Researcher: The target is a DUF3060 domain-containing protein from Mycobacteriaceae, possibly a single domain of it. The site is mostly strands, with a few loop residues, and the binder is a nanobody.

Target sequence: MKWTTVGAALLCFAAGMAGGLAGGAPSAHAVPGDIHVYGVHETRTLDCNGGTLFINGVNNTVHAMGNCWAVTMQGSQNTVIAETIVNDVTVYGYDQTVYYHNGDPLLFDRGRELGMTNRLQRVAA

Starting nanobody: QLQLVESGGGLVQAGGSMRLSCAASRNIDDLLIGWHRQAPGKQRELVAKIYSEFTHYADSVKGRFTISRDNTKNTVYLQMNSLKVEDTAVYYCAATIVFSPEEYWGQGTQVTVSS

Folding the sequences together gives this model.
């Protein structure tokens, strides 16, 4: 089964007229490319579709296909394996791991400033 | 489907060494593979993991344990040296296939370190 847009929702009342309501809500229920993952001990596979992947949780594993604009991680012990990260990786917390196969993102390990260990690693082709 | 079979556990004296093996039923090139352990009364914890050229170890085992793999035998190893009583646990091999939602676990192998 193909992945569907995360965060898409029916609540398009005000948002659906973002054009017509200048901030109507049709797409408020859907923000293409922005994906939020939280949980504990879960494994997910998703398509970034040009958006930003936000991870907040504990001990999750996320397989991110497609082009991720950015990856931002909070929490602890999460792992991301990404196909492509374009702009940046920002990691808070400790014991976080990001593997990426393509892209040349800026890498920001904010946990290291607090003595926390994270791993932001490009996988050779 | 992927099957993982652990072997090599048993009883060992403190200070000793032991090697665990995790045999996979298929090629392991695109797997994220880790060893986890669960001691009595404790939550399961990651011990070591390997993906591509990268390895990672829990602080409690760094310098004493080494994870490695042999792609020609579809097998991942955990070499455990300088064992301590605190290392006593059931050790599990676990894997995910890159860009796939499934998670696979072995049956576990008991490691008991006696003083």
């Amino acid at each position: 089964m193909k992945w569907t847009t995360v965060g898409a929702a029916l609540l398009c009342f005000a948002a659906g007229m973002a054009g017509g309501l200048a901030g109507g809500a049709p797409s408020a229920h859907a923000v293409p490319g922005d994906i939020h993952v939280y949980g504990v001990h879960e494994t997910r596979t998703l398509d970034c579709n040009g958006g930003t992947l936000f991870i907040n949780g504990v001990n999750n594993t996320v397989h991110a296909m497609g082009n991720c604009w950015a990856v931002t991680m909070q929490g602890s012990q999460n792992t991301v394996i990404a196909e492509t990260i374009v702009n940046d990786v920002t990691v808070y917390g400790y014991d976080q791991t990001v593997y990426y196969h393509n892209g040349d993102p800026l890498l920001f390990d904010r946990g290291r400033e607090l003595g926390m260990t994270n791993r932001l690693q490009r996988v050779a082709a | 489907q992927l099957q993982l079979v652990e072997s090599g556990g048993g009883l060992v004296q403190a200070g000793g060494s032991m090697r665990l093996s995790c045999a996979a039923s298929r090629n392991i090139d695109d797997l994220l593979i880790g060893w986890h352990r669960q001691a009595p009364g404790k939550q399961r914890e990651l011990v070591a993991k390997i993906y591509s050229e990268f390895t990672h170890y829990a602080d409690s085992v760094k310098g004493r344990f080494t994870i490695s793999r042999d792609n020609t035998k579809n097998t991942v190893y955990l070499q455990m040296n300088s064992l301590k009583v605190e290392d006593t646990a059931v050790y599990y091999c676990a894997a995910t296939i890159v860009f796939s939602p499934e998670e696979y676990w072995g049956q576990g192998t008991q490691v008991t370190v006696s003083s």

Modeller: The structures are modelled, and every binding effect drawn from them is a prediction, not a measurement. Each round makes one replacement in the working design, the best so far. Numbering is sequential along each chain, with no antibody scheme.

Researcher: The first round is p.Val98Tyr, in CDR3, where the valine rests against target Ile81. Would leaving it out mean missing a better binder?

Modeller: No, predicted binding falls sharply, and the variant has no reliable pose. A rigid aromatic ring with a polar tip probably fits poorly where valine meets that nonpolar side chain.

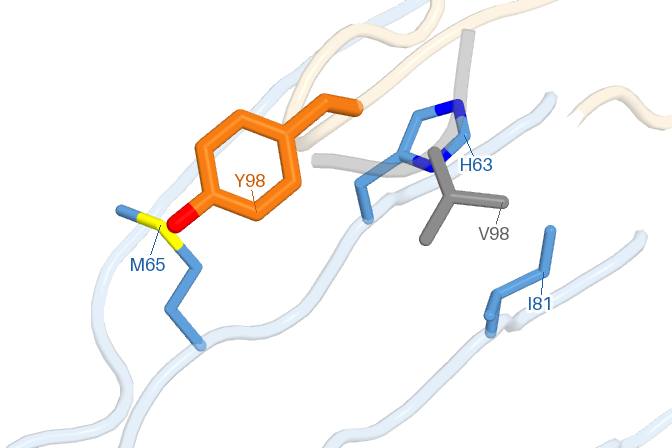
The p.Val98Tyr variant laid onto the earlier pose, with the old side chain gray, the new one orange, and target His63, Met65 and Ile81 blue. Throughout, dashed lines are the polar contacts of just the one model drawn; a bond that most other predictions lack is treated as absent in the text.

Researcher: Next door, binder Phe99 lies against target His63, Ala64, Met65, Ile81, Ala82 and Glu83, and its backbone hydrogen-bonds to His63. Does p.Phe99Asn make a better binder?

Modeller: No, a far worse one is predicted, with no dependable placement. Asparagine keeps the backbone groups, but its small polar side chain presumably cannot cover the patch as the ring does.

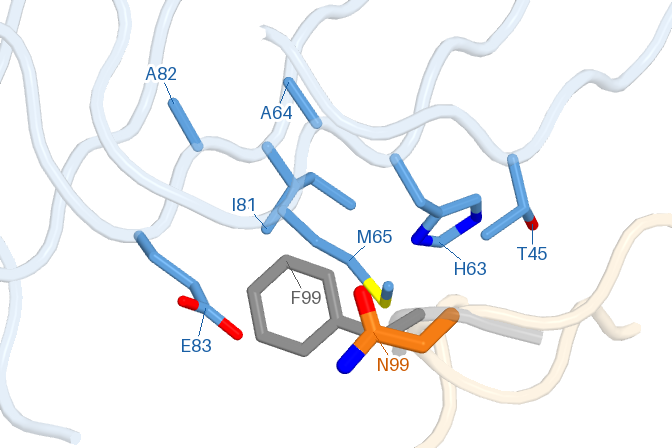
The p.Phe99Asn replacement among target Thr45, His63, Ala64, Met65, Ile81, Ala82 and Glu83.

Researcher: Pro101 in CDR3 only grazes target Thr43 and Thr45. After p.Pro101Asn, does binding go down?

Modeller: Yes, it is expected to go down, and the pose becomes uncertain. Proline restricts the backbone, so its value may lie in holding the loop's shape.

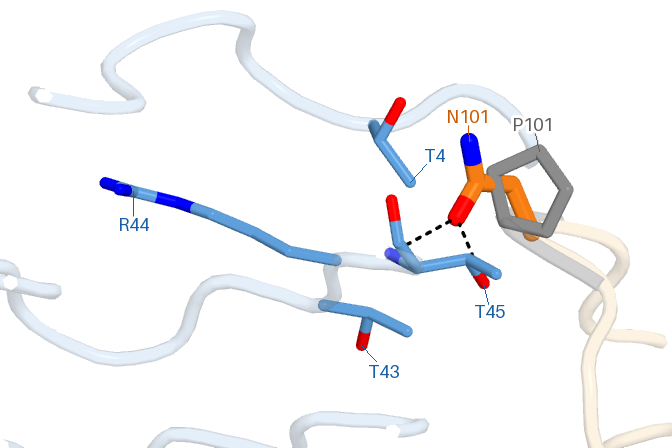
The p.Pro101Asn replacement with target Thr4, Thr43, Arg44 and Thr45.

Researcher: Ile97, also in CDR3, hardly reaches target His63. Does p.Ile97Thr bring stronger binding than the working design has?

Modeller: No, computed binding weakens greatly, and no clear pose emerges. So slight a contact doesn't explain this. Threonine keeps the branching but adds polarity, which might disturb packing within the nanobody.

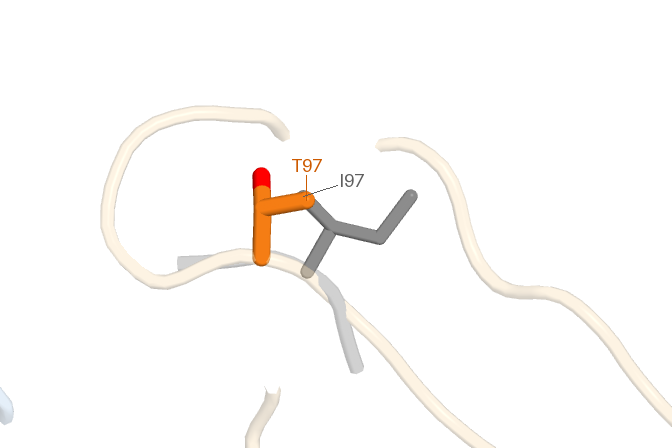
The p.Ile97Thr replacement, with no target residue close enough to draw.

Researcher: In CDR2, Tyr51 presses against target Ile81, Tyr99, His101 and Val123 and hydrogen-bonds to His101. Would omitting p.Tyr51Arg cost us a better binder?

Modeller: No, modelled binding declines steeply, and the arginine cannot be placed with confidence. A flexible, charged chain is probably a poor substitute for a broad ring among these aromatic and aliphatic residues.

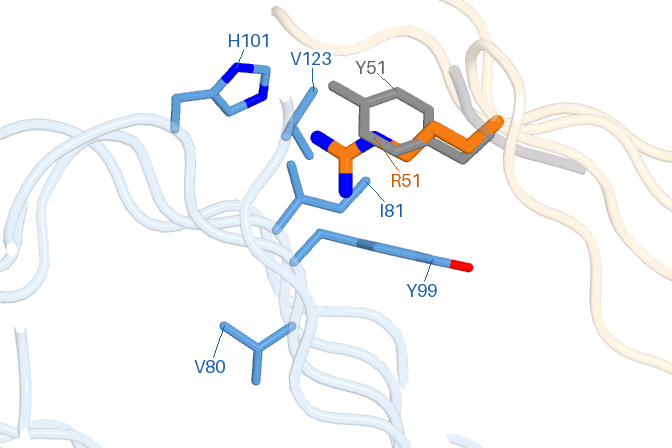
The p.Tyr51Arg variant laid onto the earlier pose, with target Val80, Ile81, Tyr99, His101 and Val123.

Researcher: Ile33 in CDR1 has no consistent contact with the target. Does p.Ile33Val improve the binder?

Modeller: No, it is predicted to be about the same, so isoleucine stays. Valine makes no lasting contact either, and trimming one carbon while keeping a branched, nonpolar residue seems tolerable here.

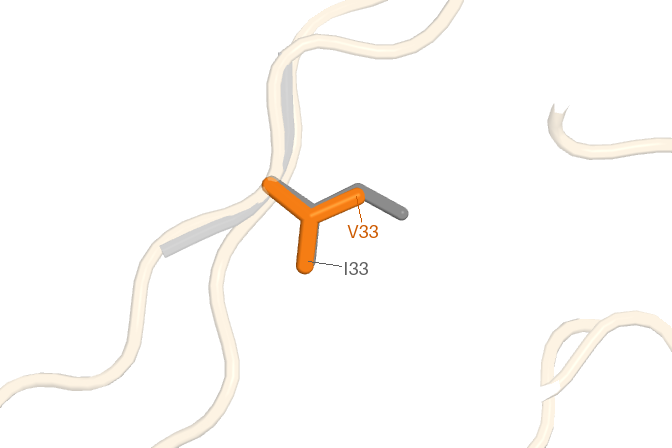
The p.Ile33Val replacement, with the old binder laid onto the new pose and no target residue near enough to draw.

Researcher: Thr96 in CDR3 hydrogen-bonds to target His63. Does binding drop after p.Thr96Ser?

Modeller: No, predicted binding stays roughly level, and threonine is retained. Serine only brushes target Thr43 and His63, which suggests that the hydrogen bond contributes little.

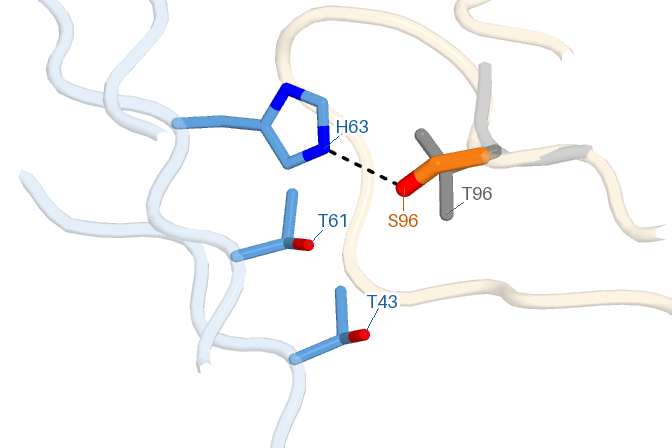
The p.Thr96Ser replacement beside target Thr43, Thr61 and His63.

Researcher: His56 in CDR2 hydrogen-bonds to target Asp95 and Arg119 and leans on that arginine. Does p.His56Glu strengthen binding?

Modeller: No, binding weakens in the prediction, and the pose is unreliable. Glutamate could in principle pair with the arginine, but it may be repelled by the aspartate, and it gives up the ring's packing surface.

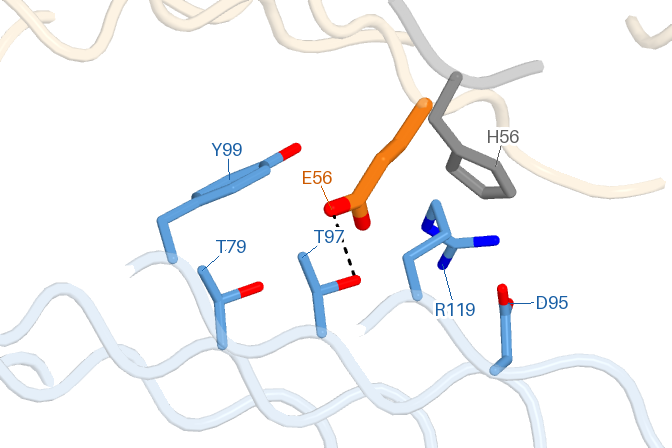
The p.His56Glu replacement with target Thr79, Asp95, Thr97, Tyr99 and Arg119.

Researcher: Lys49 in CDR2 hydrogen-bonds to target Thr79 and Thr97, near the like charge of target Arg119. Would skipping p.Lys49Tyr mean overlooking a better binder?

Modeller: No, computed binding declines, with no trustworthy pose. Tyrosine removes the positive charge, but any relief is probably outweighed by the difficulty of reaching those threonines with a stiff, bulky ring.

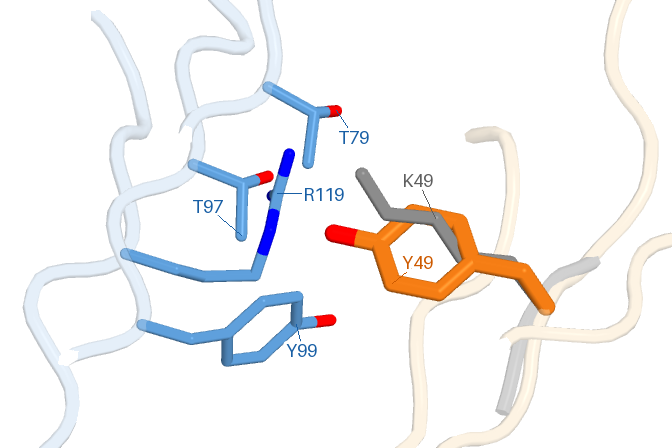
The p.Lys49Tyr variant laid onto the earlier pose, with target Thr79, Thr97, Tyr99 and Arg119.

Researcher: Phe54 in CDR2 sits against target Tyr99, Gln121, Arg122 and Val123. Is the binder better with p.Phe54Gln?

Modeller: No, it is predicted to be much worse, and its position on the target is unresolved. Glutamine likely lacks the flat, nonpolar face needed to cover this part of the site.

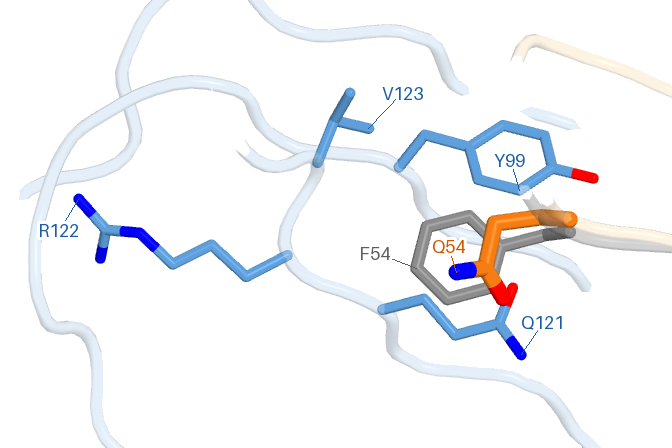
The p.Phe54Gln variant laid onto the earlier pose, with target Tyr99, Gln121, Arg122 and Val123.

Researcher: Back to binder Thr96 and its hydrogen bond to target His63. Does p.Thr96Asn lower binding?

Modeller: No, modelled binding holds about level, and the working design is unchanged. Asparagine lightly touches target Thr43, Thr61 and His63. As with serine, the bond appears dispensable.

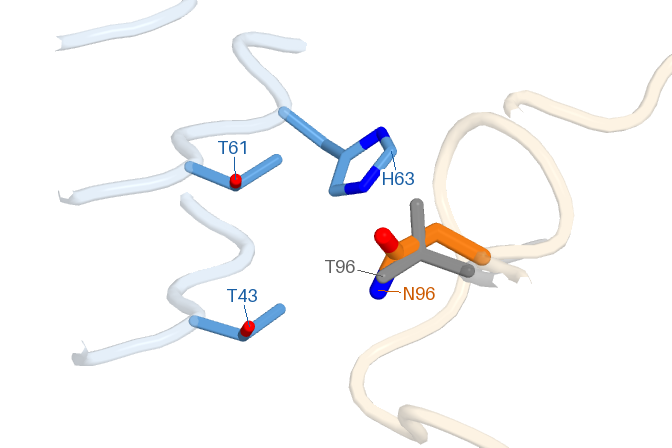
The p.Thr96Asn replacement beside target Thr43, Thr61 and His63.

Researcher: With p.Ile97Ser, we return to the CDR3 isoleucine that just skims target His63. Does stronger binding result?

Modeller: No, predicted binding is far weaker, without a convincing pose. Both polar substitutes fare badly, so I infer that this hydrophobic side chain supports the loop, though its target contacts cannot show that.

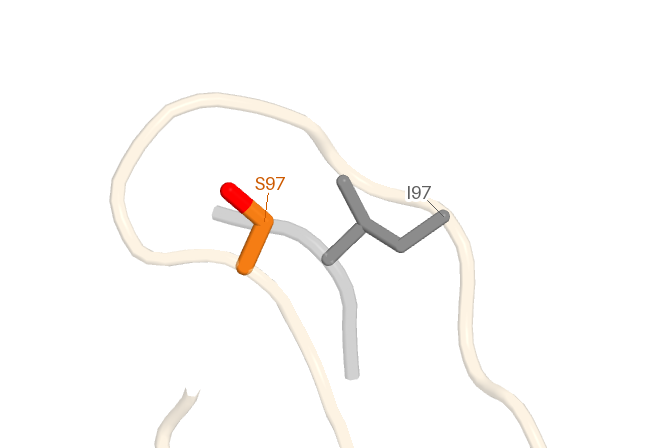
The p.Ile97Ser replacement, with no target residue within drawing range.

Researcher: Now p.Val98Gly changes the CDR3 valine that meets target Ile81. Would we miss a better binder by passing over it?

Modeller: No, binding is expected to decline severely, and no firm pose is found. Glycine has no side chain to offer the isoleucine and may also loosen the loop.

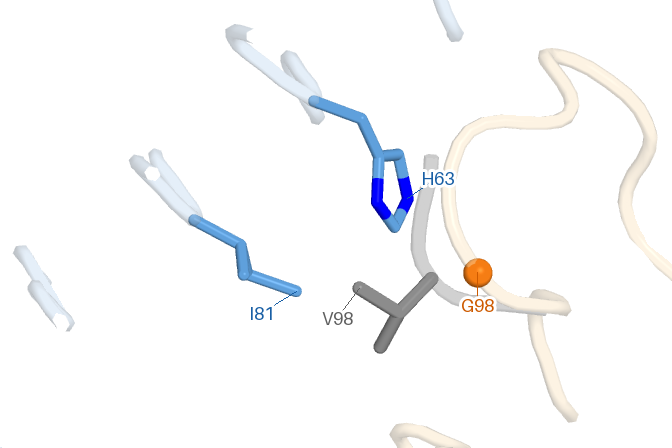
The p.Val98Gly replacement with target His63 and Ile81.

Researcher: Ser100 in CDR3 hydrogen-bonds through its backbone to target Thr45. Does p.Ser100Arg make a better binder?

Modeller: Yes, it is predicted to, and Arg100 joins the working design. The backbone bond persists and the arginine gains no new partner, so the contacts don't explain the improvement. Longer-range electrostatics or a shift in the loop's preferred shape could contribute.

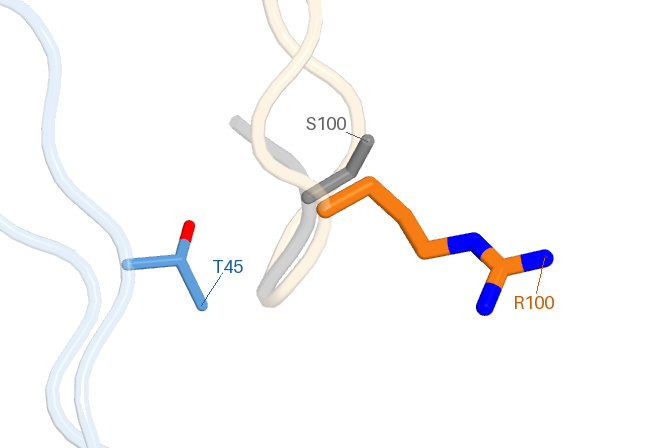
The p.Ser100Arg replacement beside target Thr45.

Researcher: With Arg100 in place, binder Val98 still rests on target Ile81. Does binding go down after p.Val98Gly in this setting?

Modeller: Yes, computed binding goes far down, and the pose is again uncertain. The arginine apparently cannot compensate for the missing nonpolar contact or the extra flexibility.

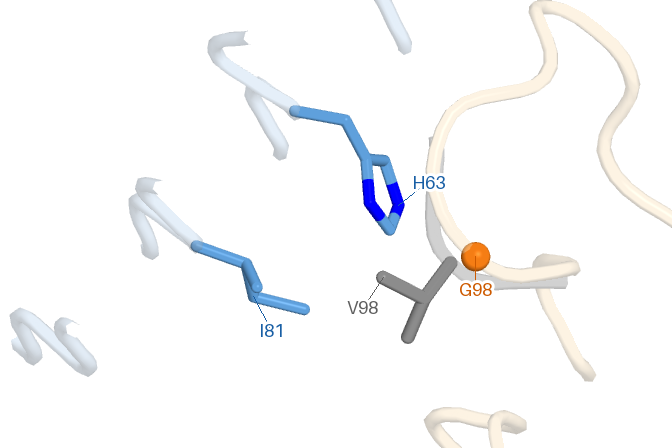
Close-up of p.Val98Gly near target His63 and Ile81.

Researcher: At that same contact with target Ile81, does p.Val98Leu give stronger binding than the working design?

Modeller: Yes, stronger binding is predicted, and Leu98 is carried forward. Leucine lies against target Ile81, while binder Phe99 loses its own contact with that residue. Being longer than valine and more adaptable than tyrosine, leucine may fill the space more snugly.

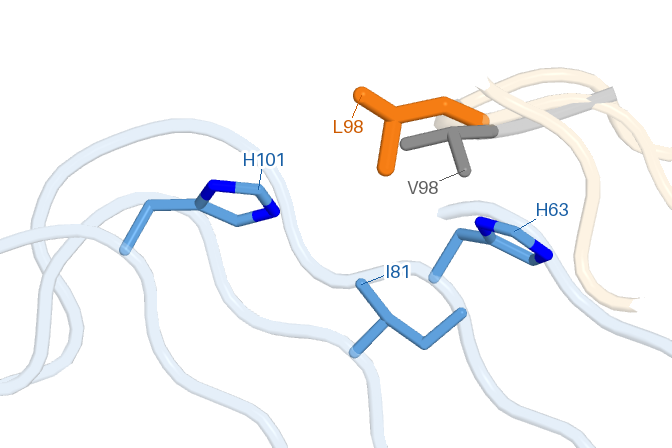
The p.Val98Leu replacement with target His63, Ile81 and His101.

Researcher: Tyr51 in CDR2 still contacts target Ile81, Tyr99, His101 and Val123, with a hydrogen bond to His101. Would setting p.Tyr51His aside lose us a better binder?

Modeller: No, predicted binding drops a long way, with no secure pose. Histidine is aromatic and can hydrogen-bond, but it is probably too short and polar to do tyrosine's job here.

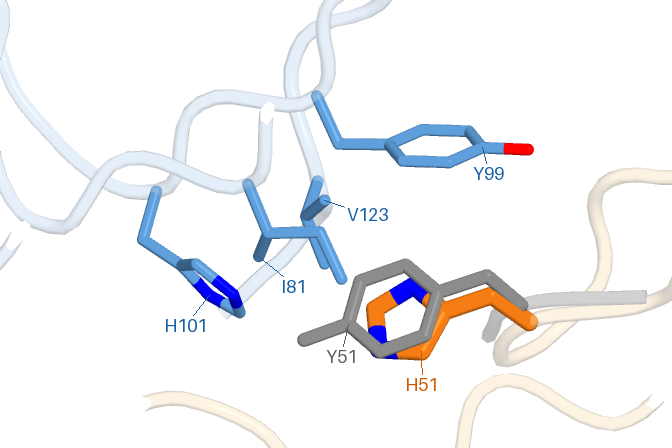
The p.Tyr51His variant laid onto the earlier pose, with target Ile81, Tyr99, His101 and Val123.

Researcher: Which design is best overall?

Modeller: The one carrying p.Ser100Arg and p.Val98Leu. It is predicted to bind far better than the starting nanobody, with moderate confidence in the modelled interface.

Its sequence is: QLQLVESGGGLVQAGGSMRLSCAASRNIDDLLIGWHRQAPGKQRELVAKIYSEFTHYADSVKGRFTISRDNTKNTVYLQMNSLKVEDTAVYYCAATILFRPEEYWGQGTQVTVSS

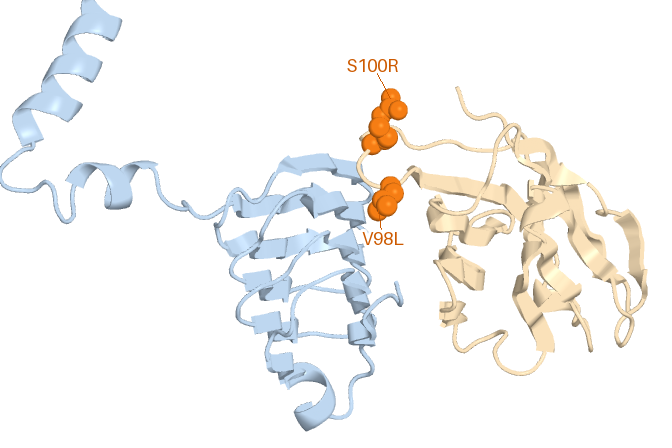
The whole final complex, with the target pale blue, the binder pale orange, and the side chains from p.Val98Leu and p.Ser100Arg as orange spheres.

Researcher: So what does this target want from a binder?

Modeller: The predictions favor nonpolar and aromatic cover around target Ile81, which binder Leu32, Tyr51 and Leu98 all touch, although Leu32 is untested. Binder position 98 does best with a medium aliphatic side chain, leucine over valine. Large rings are favored on either side: binder Phe99 over target His63 and Met65, and binder Tyr51 and Phe54 over target Tyr99 and Val123.

Around that core, they favor keeping binder Lys49 for target Thr79 and Thr97, and binder His56 for target Asp95 and Arg119. In CDR3, arginine beats serine at 100, and Ile97 and Pro101 are worth keeping, perhaps for loop shape. Binder positions 33 and 96 tolerate the modest changes tried, without gain.

In the binder, the predictions argue against glycine or tyrosine at 98, small polar residues at 97, asparagine at 101, tyrosine at 49, glutamate at 56, and trading the rings at 51, 54 or 99 for more polar side chains.